# Tuning an antibody Fv against a CopC domain-containing protein

The starting design is an antibody Fv that has no well-defined position on its target, a CopC domain-containing protein from Alphaproteobacteria. Every structure and outcome here is a computed view of the interface, and none comes from a laboratory measurement.

Target: MKVKLGAGLVTAAFLCMSAGAAFAHSFLVDASPSAKDHVAASPKLVKLRFGGGVEAAYSTIAILGADGKTIVEGAKGAPDKPRELTLDAPDLAAGKYTVKYRVLSSDGHIVEGKYEFTVDAH

Starting design: VH: QVQLVQSGAEVKKPGSSVKVSCKASGYTFGNQIINWVRQAPGQGLEYLGIILPKKDFTNYNEKFKGRVTITADKSTSTAYMELSSLRSEDTAVYYCARSPGGGRIHFFIFDVWGQGTMVTVSS VL: DVVMTQSPLSLPVTLGQPASISCRSSQSFLDSEGDTRLYWFQQRPGQSPRRLIYQASNLDSGVPDRFSGSGSGTDFTLKISRVEAEDVGVYYCMQGLQSPPTFGQGTKLEIK

Modelled complex:
């Protein structure tokens, strides 16, 4: 399921910097799973797409459990998709999870945010 | 002339911490990335993390998360790498290296390297 | 982590002869725009590393044209067309495709 462009969880992670919403909307474009998604099964990966090129080697995506502890983190880029980062996910039990990202864009901007998604029982 | 000058060699005991400095000159310090890389004796290179000083942005190799802290002091054009809870396997030469900040896909250029700082961890 | 595997690990070469160093990645570099984040470094004895090649095939400023890089997918090669005495040292490949960036084990080039 495609994420709505500029959905609030990205914006919420940056609200304390400024009026917040404009900054977050201009950088994260799409996510799978997206903010407030309910997915029927554990996703194979988290995929984030940004409005500009990103530097995977200097960037981090993390999946946090409901207790706030990191389950997995990393970031993979693809040479043919310079605006995308992925993180392979382990098997996630039914529950609520947080995706947190700290991303360095190729032009030197910092893109940060977090959002939640839910893995449904069965 | 662009230059990175590192602090001198250190001998440390297991369980202690070390903080290596990297003083930059010949360019605008805050606008470019400082990388930290280490090399155990007779071994290859291993990435530790980065700072982009203007943004106070850091990123670390997860292997060292919780043990490594990278900071910068823009007023002295100096970056620091602190490694805590030292073990004998942390014995290595520690390098700082510059990458151009911003721009294109060339982020990992490592175009200027410090001279290295030998850190020896022994009982 | 992406594992970068170099071969050979030791490379004795006669002066004036060619040398070839292989670097294989545990993950594929899909290159649709020439944006291959694969780099080569040289470390001469007693010195800090020096970048030779960026984006798999582009020579850095001041690097002699007897050096060349090539490859795609998982397989990359650094070649020296005619080895000179100053080429002695250890050569490393590095990937910038994913966090953390990782290096190959190194290939020690020495003159027979």
């Amino acid at each position: 399921m495609k994420v709505k462009l500029g959905a609030g969880l990205v914006t919420a992670a940056f609200l304390c910097m400024s009026a917040g919403a404009a900054f977050a909307h201009s950088f994260l474009v799409d996510a799978s799973p997206s903010a407030k998604d309910h997915v029927a099964a554990s996703p194979k990966l988290v995929k984030l797409r940004f409005g500009g090129g990103v530097e995977a080697a200097y960037s981090t995506i993390a999946i946090l459990g409901a207790d706030g502890k990191t389950i997995v983190e990393g970031a993979k880029g693809a040479p043919d998709k310079p605006r995308e980062l992925t993180l392979d996910a382990p098997d996630l039990a039914a529950g609520k999870y947080t995706v947190k990202y700290r991303v360095l864009s190729s032009d030197g901007h910092i893109v940060e945010g977090k959002y939640e998604f839910t893995v449904d029982a069965h | 002339q662009v230059q990175l000058v590192q602090s001198g060699a250190e001998v440390k005991k297991p369980g202690s911490s070390v903080k290596v400095s990297c003083k930059a000159s010949g360019y605008t310090f805050g606008n470019q990335i400082i990388n930290w890389v280490r090399q155990a004796p007779g071994q290859g290179l291993e990435y530790l993390g980065i700072i982009l000083p203007k943004k106070d942005f850091t990123n670390y190799n997860e292997k060292f998360k919780g043990r490594v802290t990278i900071t910068a002091d823009k007023s002295t054009s100096t970056a620091y790498m602190e490694l805590s809870s030292l073990r004998s396997e942390d014995t290595a030469v520690y390098y700082c290296a510059r990458s151009p900040g911003g721009g294109r896909i060339h982020f990992f250029i490592f175009d200027v390297w410090g001279q290295g700082t030998m850190v020896t961890v022994s009982s | 982590d992406v594992v970068m595997t170099q071969s050979p690990l030791s490379l004795p070469v006669t002066l004036g002869q060619p040398a070839s160093i292989s670097c294989r990645s545990s993950q594929s570099f899909l290159d649709s725009e020439g944006d291959t984040r694969l780099y080569w470094f040289q470390q001469r004895p007693g010195q800090s590393p020096r970048r030779l090649i960026y984006q798999a095939s582009n020579l850095d400023s001041g690097v002699p044209d007897r050096f060349s890089g090539s490859g795609s997918g998982t397989d990359f090669t650094l070649k020296i067309s005619r080895v000179e005495a100053e080429d002695v040292g250890v050569y490393y490949c590095m990937q910038g495709l994913q966090s953390p960036p990782t290096f190959g084990q190194g290939t020690k080039l020495e003159i027979k």

Residues are numbered sequentially along each chain. Antibody residues are marked heavy or light, and the CDRs are the antibody's recognition loops. Each mutant is built on the running best, initially the starting design, and compared with it.

## Light R37K and light S99A

With light R37K and light S99A, predicted binding is reduced. The first keeps a positive charge in CDR-L1 but gives up arginine's broad hydrogen-bonding group, and the second removes a hydroxyl from CDR-L3. Neither design is placed reliably, so contacts cannot explain the difference. The starting design stays.

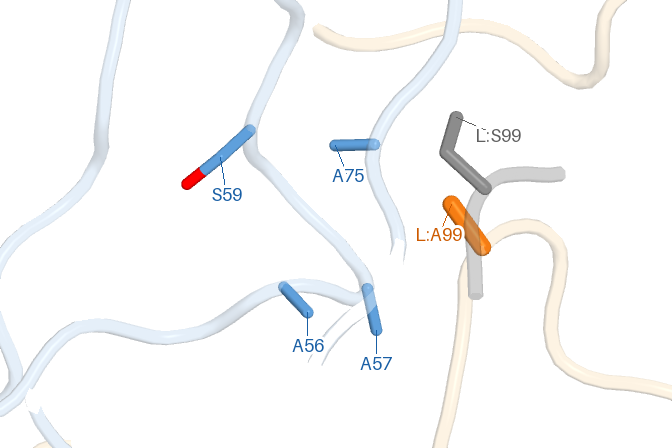
Light S99A is shown with target Ala56, Ala57, Ser59 and Ala75, with the old side chain gray, the new one orange and the target's residues blue. Throughout, dashed lines are the polar contacts of just the one model drawn; the text goes by what most predictions agree on, which may be fewer bonds.

## Heavy R104K and light G96A

Predicted binding is improved by heavy R104K and light G96A. The antibody now has a definite position, with heavy Lys104 in CDR-H3 grazing target Ser106 and light Ala96 in CDR-L3 grazing target Ala57. Such faint contacts explain little. Alanine is less flexible than glycine and may steady its loop, but neither mutation is tested alone. Both are carried forward.

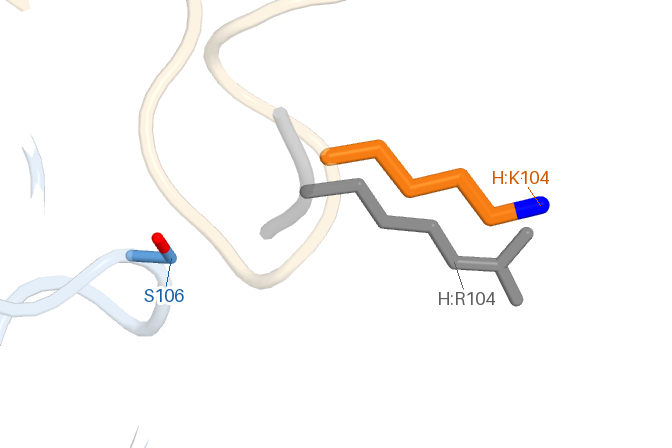
Heavy R104K is shown with target Ser106.

## Heavy I33T and heavy N35F

Heavy I33T and heavy N35F, both in CDR-H1, leave predicted binding reduced. In the running best, heavy Ile33 rests against target Tyr58, a loop residue, while heavy Asn35 hydrogen-bonds to it. The mutant has no dependable placement. Threonine offers less nonpolar surface, and phenylalanine adds bulk without the hydrogen bond, so either could disturb the fit around the tyrosine. Neither is kept.

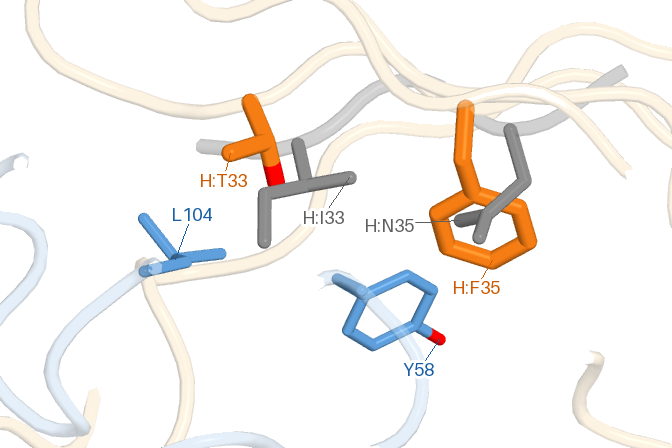
Heavy I33T and N35F appear with target Tyr58 and Leu104.

## Light Q27R and light P101Y

Combining light Q27R with light P101Y greatly reduces predicted binding. Light Gln27 in CDR-L1 only brushes target Lys76, whereas light Pro101 in CDR-L3 sits against target Ala57. After mutation, the antibody's position is uncertain. Arginine may repel the lysine, and tyrosine may crowd the alanine or relax a loop shaped by proline. The pair is dropped.

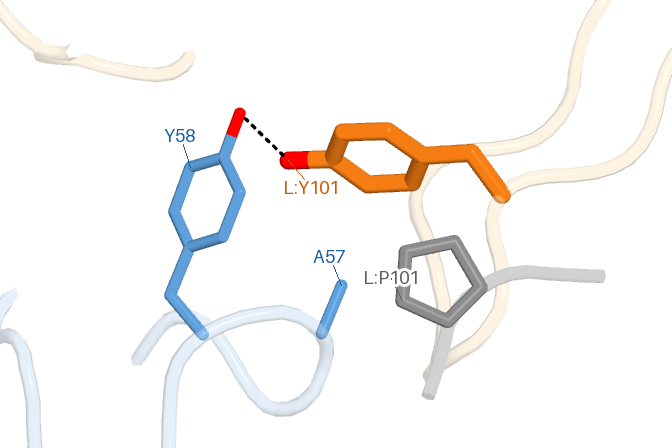
Light P101Y appears with target Ala57 and Tyr58.

## Heavy F57N and heavy N59F

When heavy F57N and heavy N59F swap two CDR-H2 side chains, predicted binding is reduced. Heavy Phe57 lies across target Arg102, Leu104 and Ile110, all in strands. Heavy Asn59 leans on target Tyr58 and hydrogen-bonds to its backbone and to target Thr60. The swap leaves no clear docking arrangement, which suggests that it matters where the ring and the amide each sit. The running best stands.

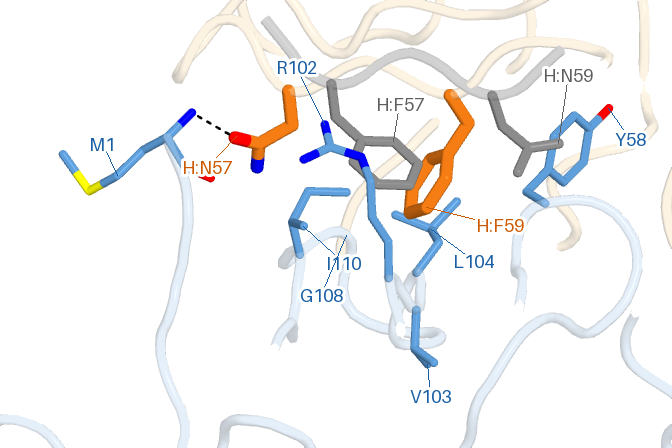
Heavy F57N and N59F are drawn with target residues including Tyr58, Arg102, Leu104 and Ile110.

## Heavy I50L and heavy G102A

Predicted binding is sharply reduced with heavy I50L and heavy G102A. Heavy Ile50 in CDR-H2 presses against target Tyr58, and heavy Gly102 in CDR-H3 just reaches target Ser106. The mutant cannot be placed with confidence and is discarded. These changes look mild, but leucine branches differently from isoleucine, and alanine disfavors some backbone shapes open to glycine. Either might spoil a close fit.

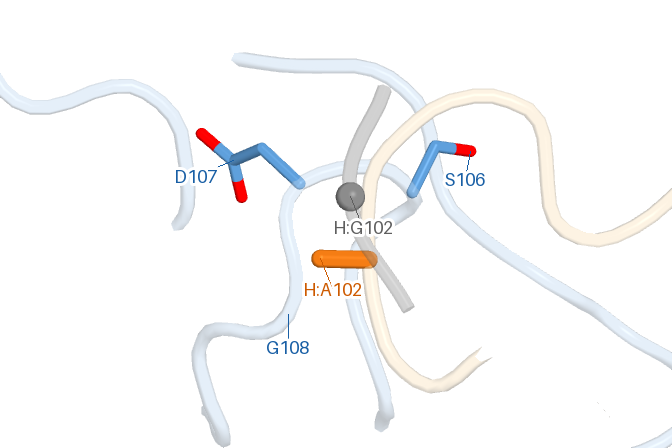
Heavy G102A is drawn with target Ser106, Asp107 and Gly108.

## Heavy L52F and light E33G

Together, heavy L52F and light E33G improve predicted binding. In CDR-H2, heavy Leu52 only skims target Leu104, Gly108 and Ile110, while phenylalanine settles onto Leu104 and Gly108. A flat ring plausibly suits the surface left open by a glycine.

Light position 33, in CDR-L1, has no consistent target contact before or after. Elsewhere, light Leu30 now meets target Asp80, light Leu97 meets target Gly77, and heavy Glu62 meets target Glu73. The light mutation may therefore help indirectly, perhaps by removing negative charge from a loop near target Asp80. Both mutations join the running best.

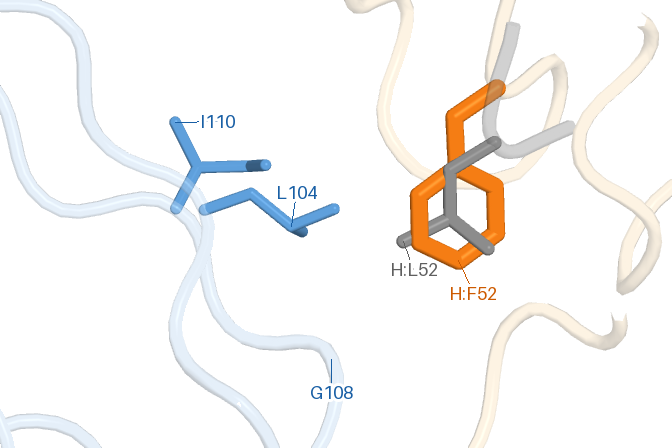
Heavy L52F is shown with target Leu104, Gly108 and Ile110.

## Heavy K55D and heavy G101L

The mutant carrying heavy K55D and heavy G101L has reduced predicted binding. In CDR-H2, heavy Asp55 keeps the lysine's contact with target Ile110. In CDR-H3, heavy Leu101 covers target Leu104 and Gly108, where glycine hardly reaches Gly108.

Other contacts appear, including a hydrogen bond from heavy Lys54 to the target Gly108 backbone. However, heavy Ile105 leaves target Leu104, and heavy His106 loses its hydrogen bond to target Glu55. The new contacts may be displacing more useful ones. Both mutations are set aside.

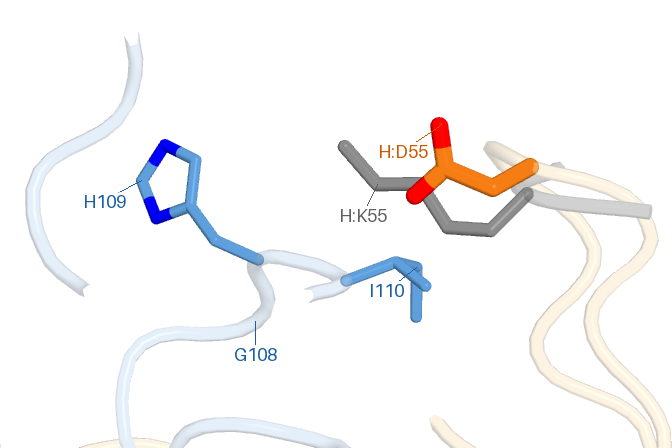
Heavy K55D appears with target Gly108, His109 and Ile110.

## Heavy N35R and light D35S

Heavy N35R paired with light D35S reduces predicted binding. Heavy Arg35 still hydrogen-bonds to target Tyr58, while light Ser35 in CDR-L1 loses the aspartate's faint contact with target Pro82.

Light Arg37 gains a hydrogen bond to target Ser106, and light Pro101 reaches target Tyr58. But heavy Ile33 and Ser99 lose their contacts with that tyrosine, and heavy Phe52 leaves target Leu104. The long, charged arginine may force its neighbors to rearrange. The running best is retained.

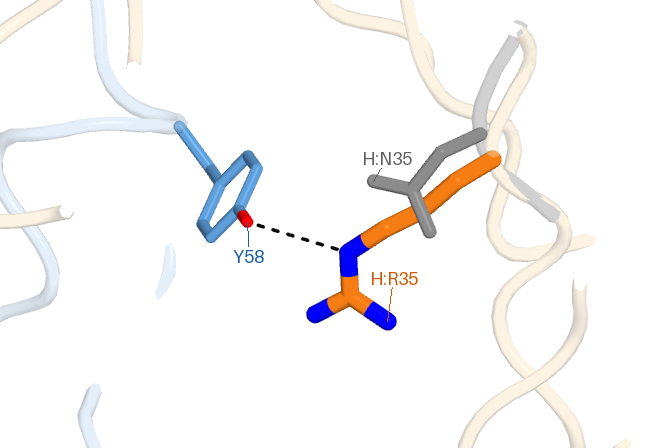
Heavy N35R is drawn with target Tyr58.

## Heavy F57M and light A96L

With heavy F57M and light A96L, predicted binding is greatly reduced. In the running best, heavy Phe57 rests on target Arg102 and Ile110, and light Ala96 lightly touches target Ala57. The mutant's placement is unresolved. Flexible methionine may be a poor substitute for a rigid ring, or leucine may be too large for its place in CDR-L3. Neither goes forward.

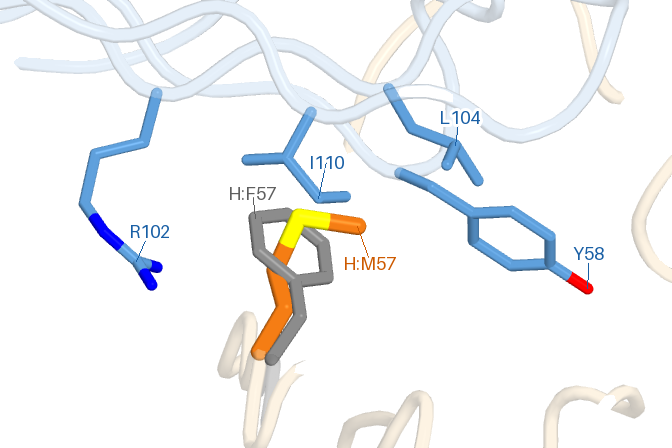
Heavy F57M is overlaid on the earlier design's pose, with target Tyr58, Arg102, Leu104 and Ile110.

## Heavy F57D and heavy I105Y

A large reduction in predicted binding follows heavy F57D and heavy I105Y. The mutant replaces both the ring against target Arg102 and Ile110 and the CDR-H3 isoleucine against target Glu55, Leu104 and Ser106. No reliable complex emerges. Aspartate could in principle pair with the arginine, but it cannot supply the same nonpolar surface, and tyrosine may overfill the isoleucine's space. Both are dropped.

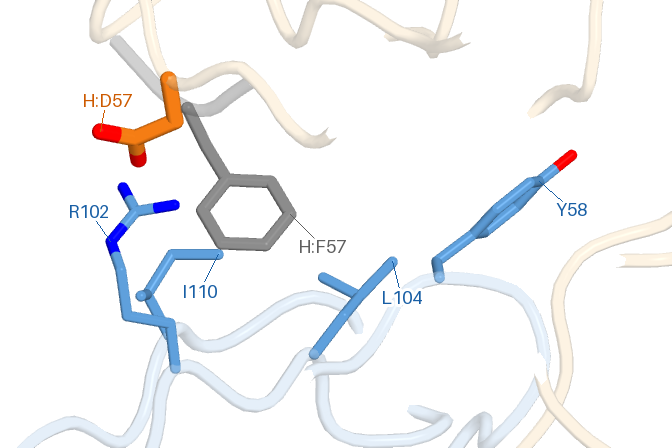
Heavy F57D is laid onto the earlier design's pose, with target Tyr58, Arg102, Leu104 and Ile110.

## Heavy I33E and light Q98V

Predicted binding is strongly reduced by heavy I33E and light Q98V. Heavy Ile33 contacts target Tyr58, and light Gln98 in CDR-L3 lies along target Lys76. The mutant has no settled position and is not kept. A charge beside the tyrosine ring may be costly to bury, and valine may lack glutamine's reach.

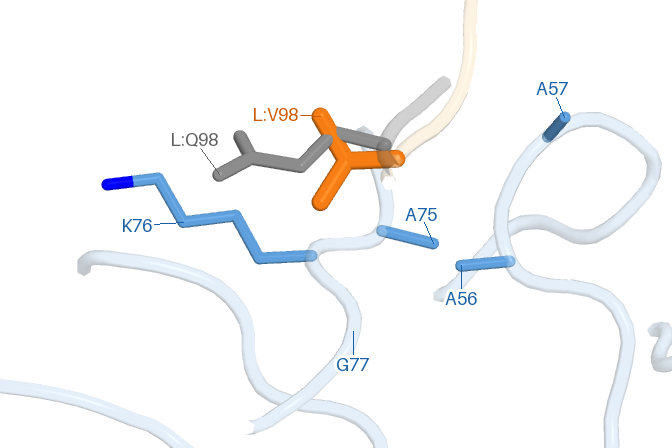
Light Q98V is overlaid on the earlier design's pose, with target residues including Ala75, Lys76 and Gly77.

## Heavy I33K and heavy I50W

Heavy I33K and heavy I50W leave predicted binding much reduced. Both isoleucines lie against target Tyr58, and their replacements cannot be located reliably on the target. Either charge at heavy position 33 has now accompanied a large loss, consistent with a preference for nonpolar contact, though tryptophan's bulk could equally be responsible here. The running best stays.

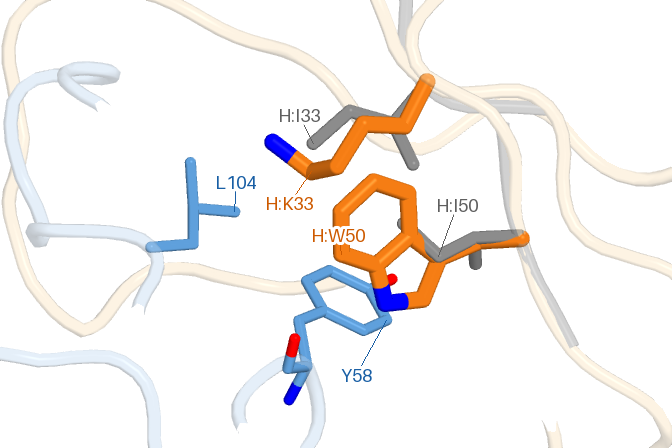
Heavy I33K and I50W are laid onto the earlier design's pose, with target Tyr58 and Leu104.

## Light S28I and light S99L

For light S28I with light S99L, predicted binding is greatly reduced. Light Ser28 in CDR-L1 makes only glancing contact with target Pro79. Light Ser99 fits against target Ala57 and shares a backbone hydrogen bond with target Ala75. Leucine may prevent that close approach, although the mutant's position is too uncertain to tell. The pair is discarded.

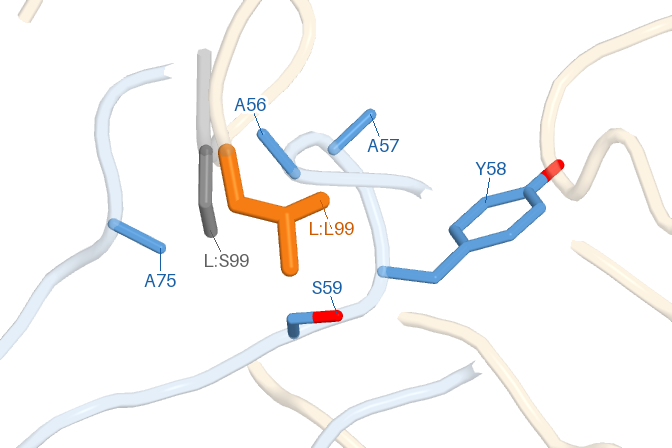
Light S99L is overlaid on the earlier design's pose, with target residues including Ala57, Tyr58 and Ala75.

## Heavy N35L and light D35N

With heavy N35L and light D35N, predicted binding is greatly improved. Heavy Leu35 replaces a hydrogen bond to target Tyr58 with nonpolar contact. Light Asn35 sheds a negative charge, and its faint contact shifts from target Pro82 to Pro79.

Heavy Ile109 now meets target Tyr58, and the backbones of heavy Asp56 and Lys104 gain hydrogen bonds to target Arg102 and Ser106, respectively. Meanwhile heavy Ile33 and Ser99 release the tyrosine, and heavy Glu62 no longer presses on target Glu73.

Leucine may fit beside the tyrosine better than polar asparagine, bulkier phenylalanine or charged arginine. Each substitution there comes with another mutation, however, so leucine cannot take sole credit. Both mutations are kept.

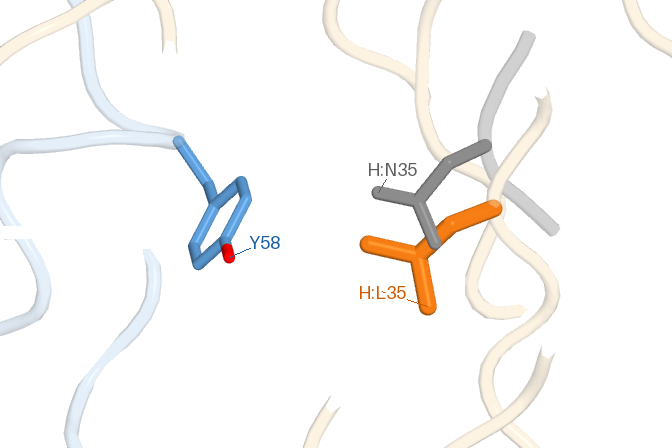
Heavy N35L is shown with target Tyr58.

## The resulting design

The overall best carries heavy N35L, L52F and R104K, plus light E33G, D35N and G96A. Its predicted binding is greatly improved over the start, and its interface is modelled with confidence.

Final design: VH: QVQLVQSGAEVKKPGSSVKVSCKASGYTFGNQIILWVRQAPGQGLEYLGIIFPKKDFTNYNEKFKGRVTITADKSTSTAYMELSSLRSEDTAVYYCARSPGGGKIHFFIFDVWGQGTMVTVSS VL: DVVMTQSPLSLPVTLGQPASISCRSSQSFLDSGGNTRLYWFQQRPGQSPRRLIYQASNLDSGVPDRFSGSGSGTDFTLKISRVEAEDVGVYYCMQALQSPPTFGQGTKLEIK

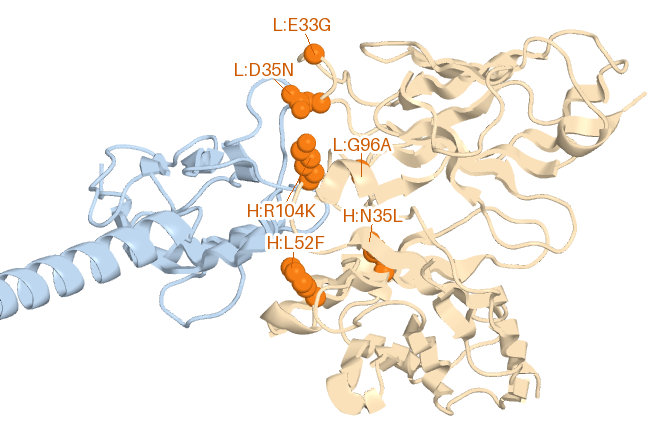
The final complex shows the target in pale blue, the antibody in pale orange and the side chains that differ from the start as orange spheres.

## What this target wants from a binder

The predictions favor a largely nonpolar surround for target Tyr58, formed by heavy Leu35, Tyr47, Ile50 and Ile109 and light Pro101. Heavy Asn59 adds a small polar side chain that hydrogen-bonds to the tyrosine's backbone and to target Thr60.

On the target strands bearing Arg102, Leu104, Gly108 and Ile110, they favor aromatic rings at heavy positions 52 and 57 and a branched aliphatic residue at heavy 105. Backbone hydrogen bonds link heavy Asp56 and Thr58 to target Arg102, and heavy Lys104 and Ile105 to target Ser106.

Two acidic target residues take complementary partners: Glu55 forms a salt bridge with light Arg37 and a hydrogen bond with heavy His106, while Glu73 pairs with heavy Lys65, despite the nearby like charge of heavy Glu62. Polar, uncharged light Ser32, Gln98 and Ser99 hydrogen-bond to the target backbone at Pro79, Gly77 and Ala57, respectively.

The predictions argue against adding charge or large rings around target Tyr58, replacing heavy Phe57, and placing bulky residues at heavy 101 or light 96, 99 and 101. Because the mutations come in pairs, each of these single-position preferences remains an inference.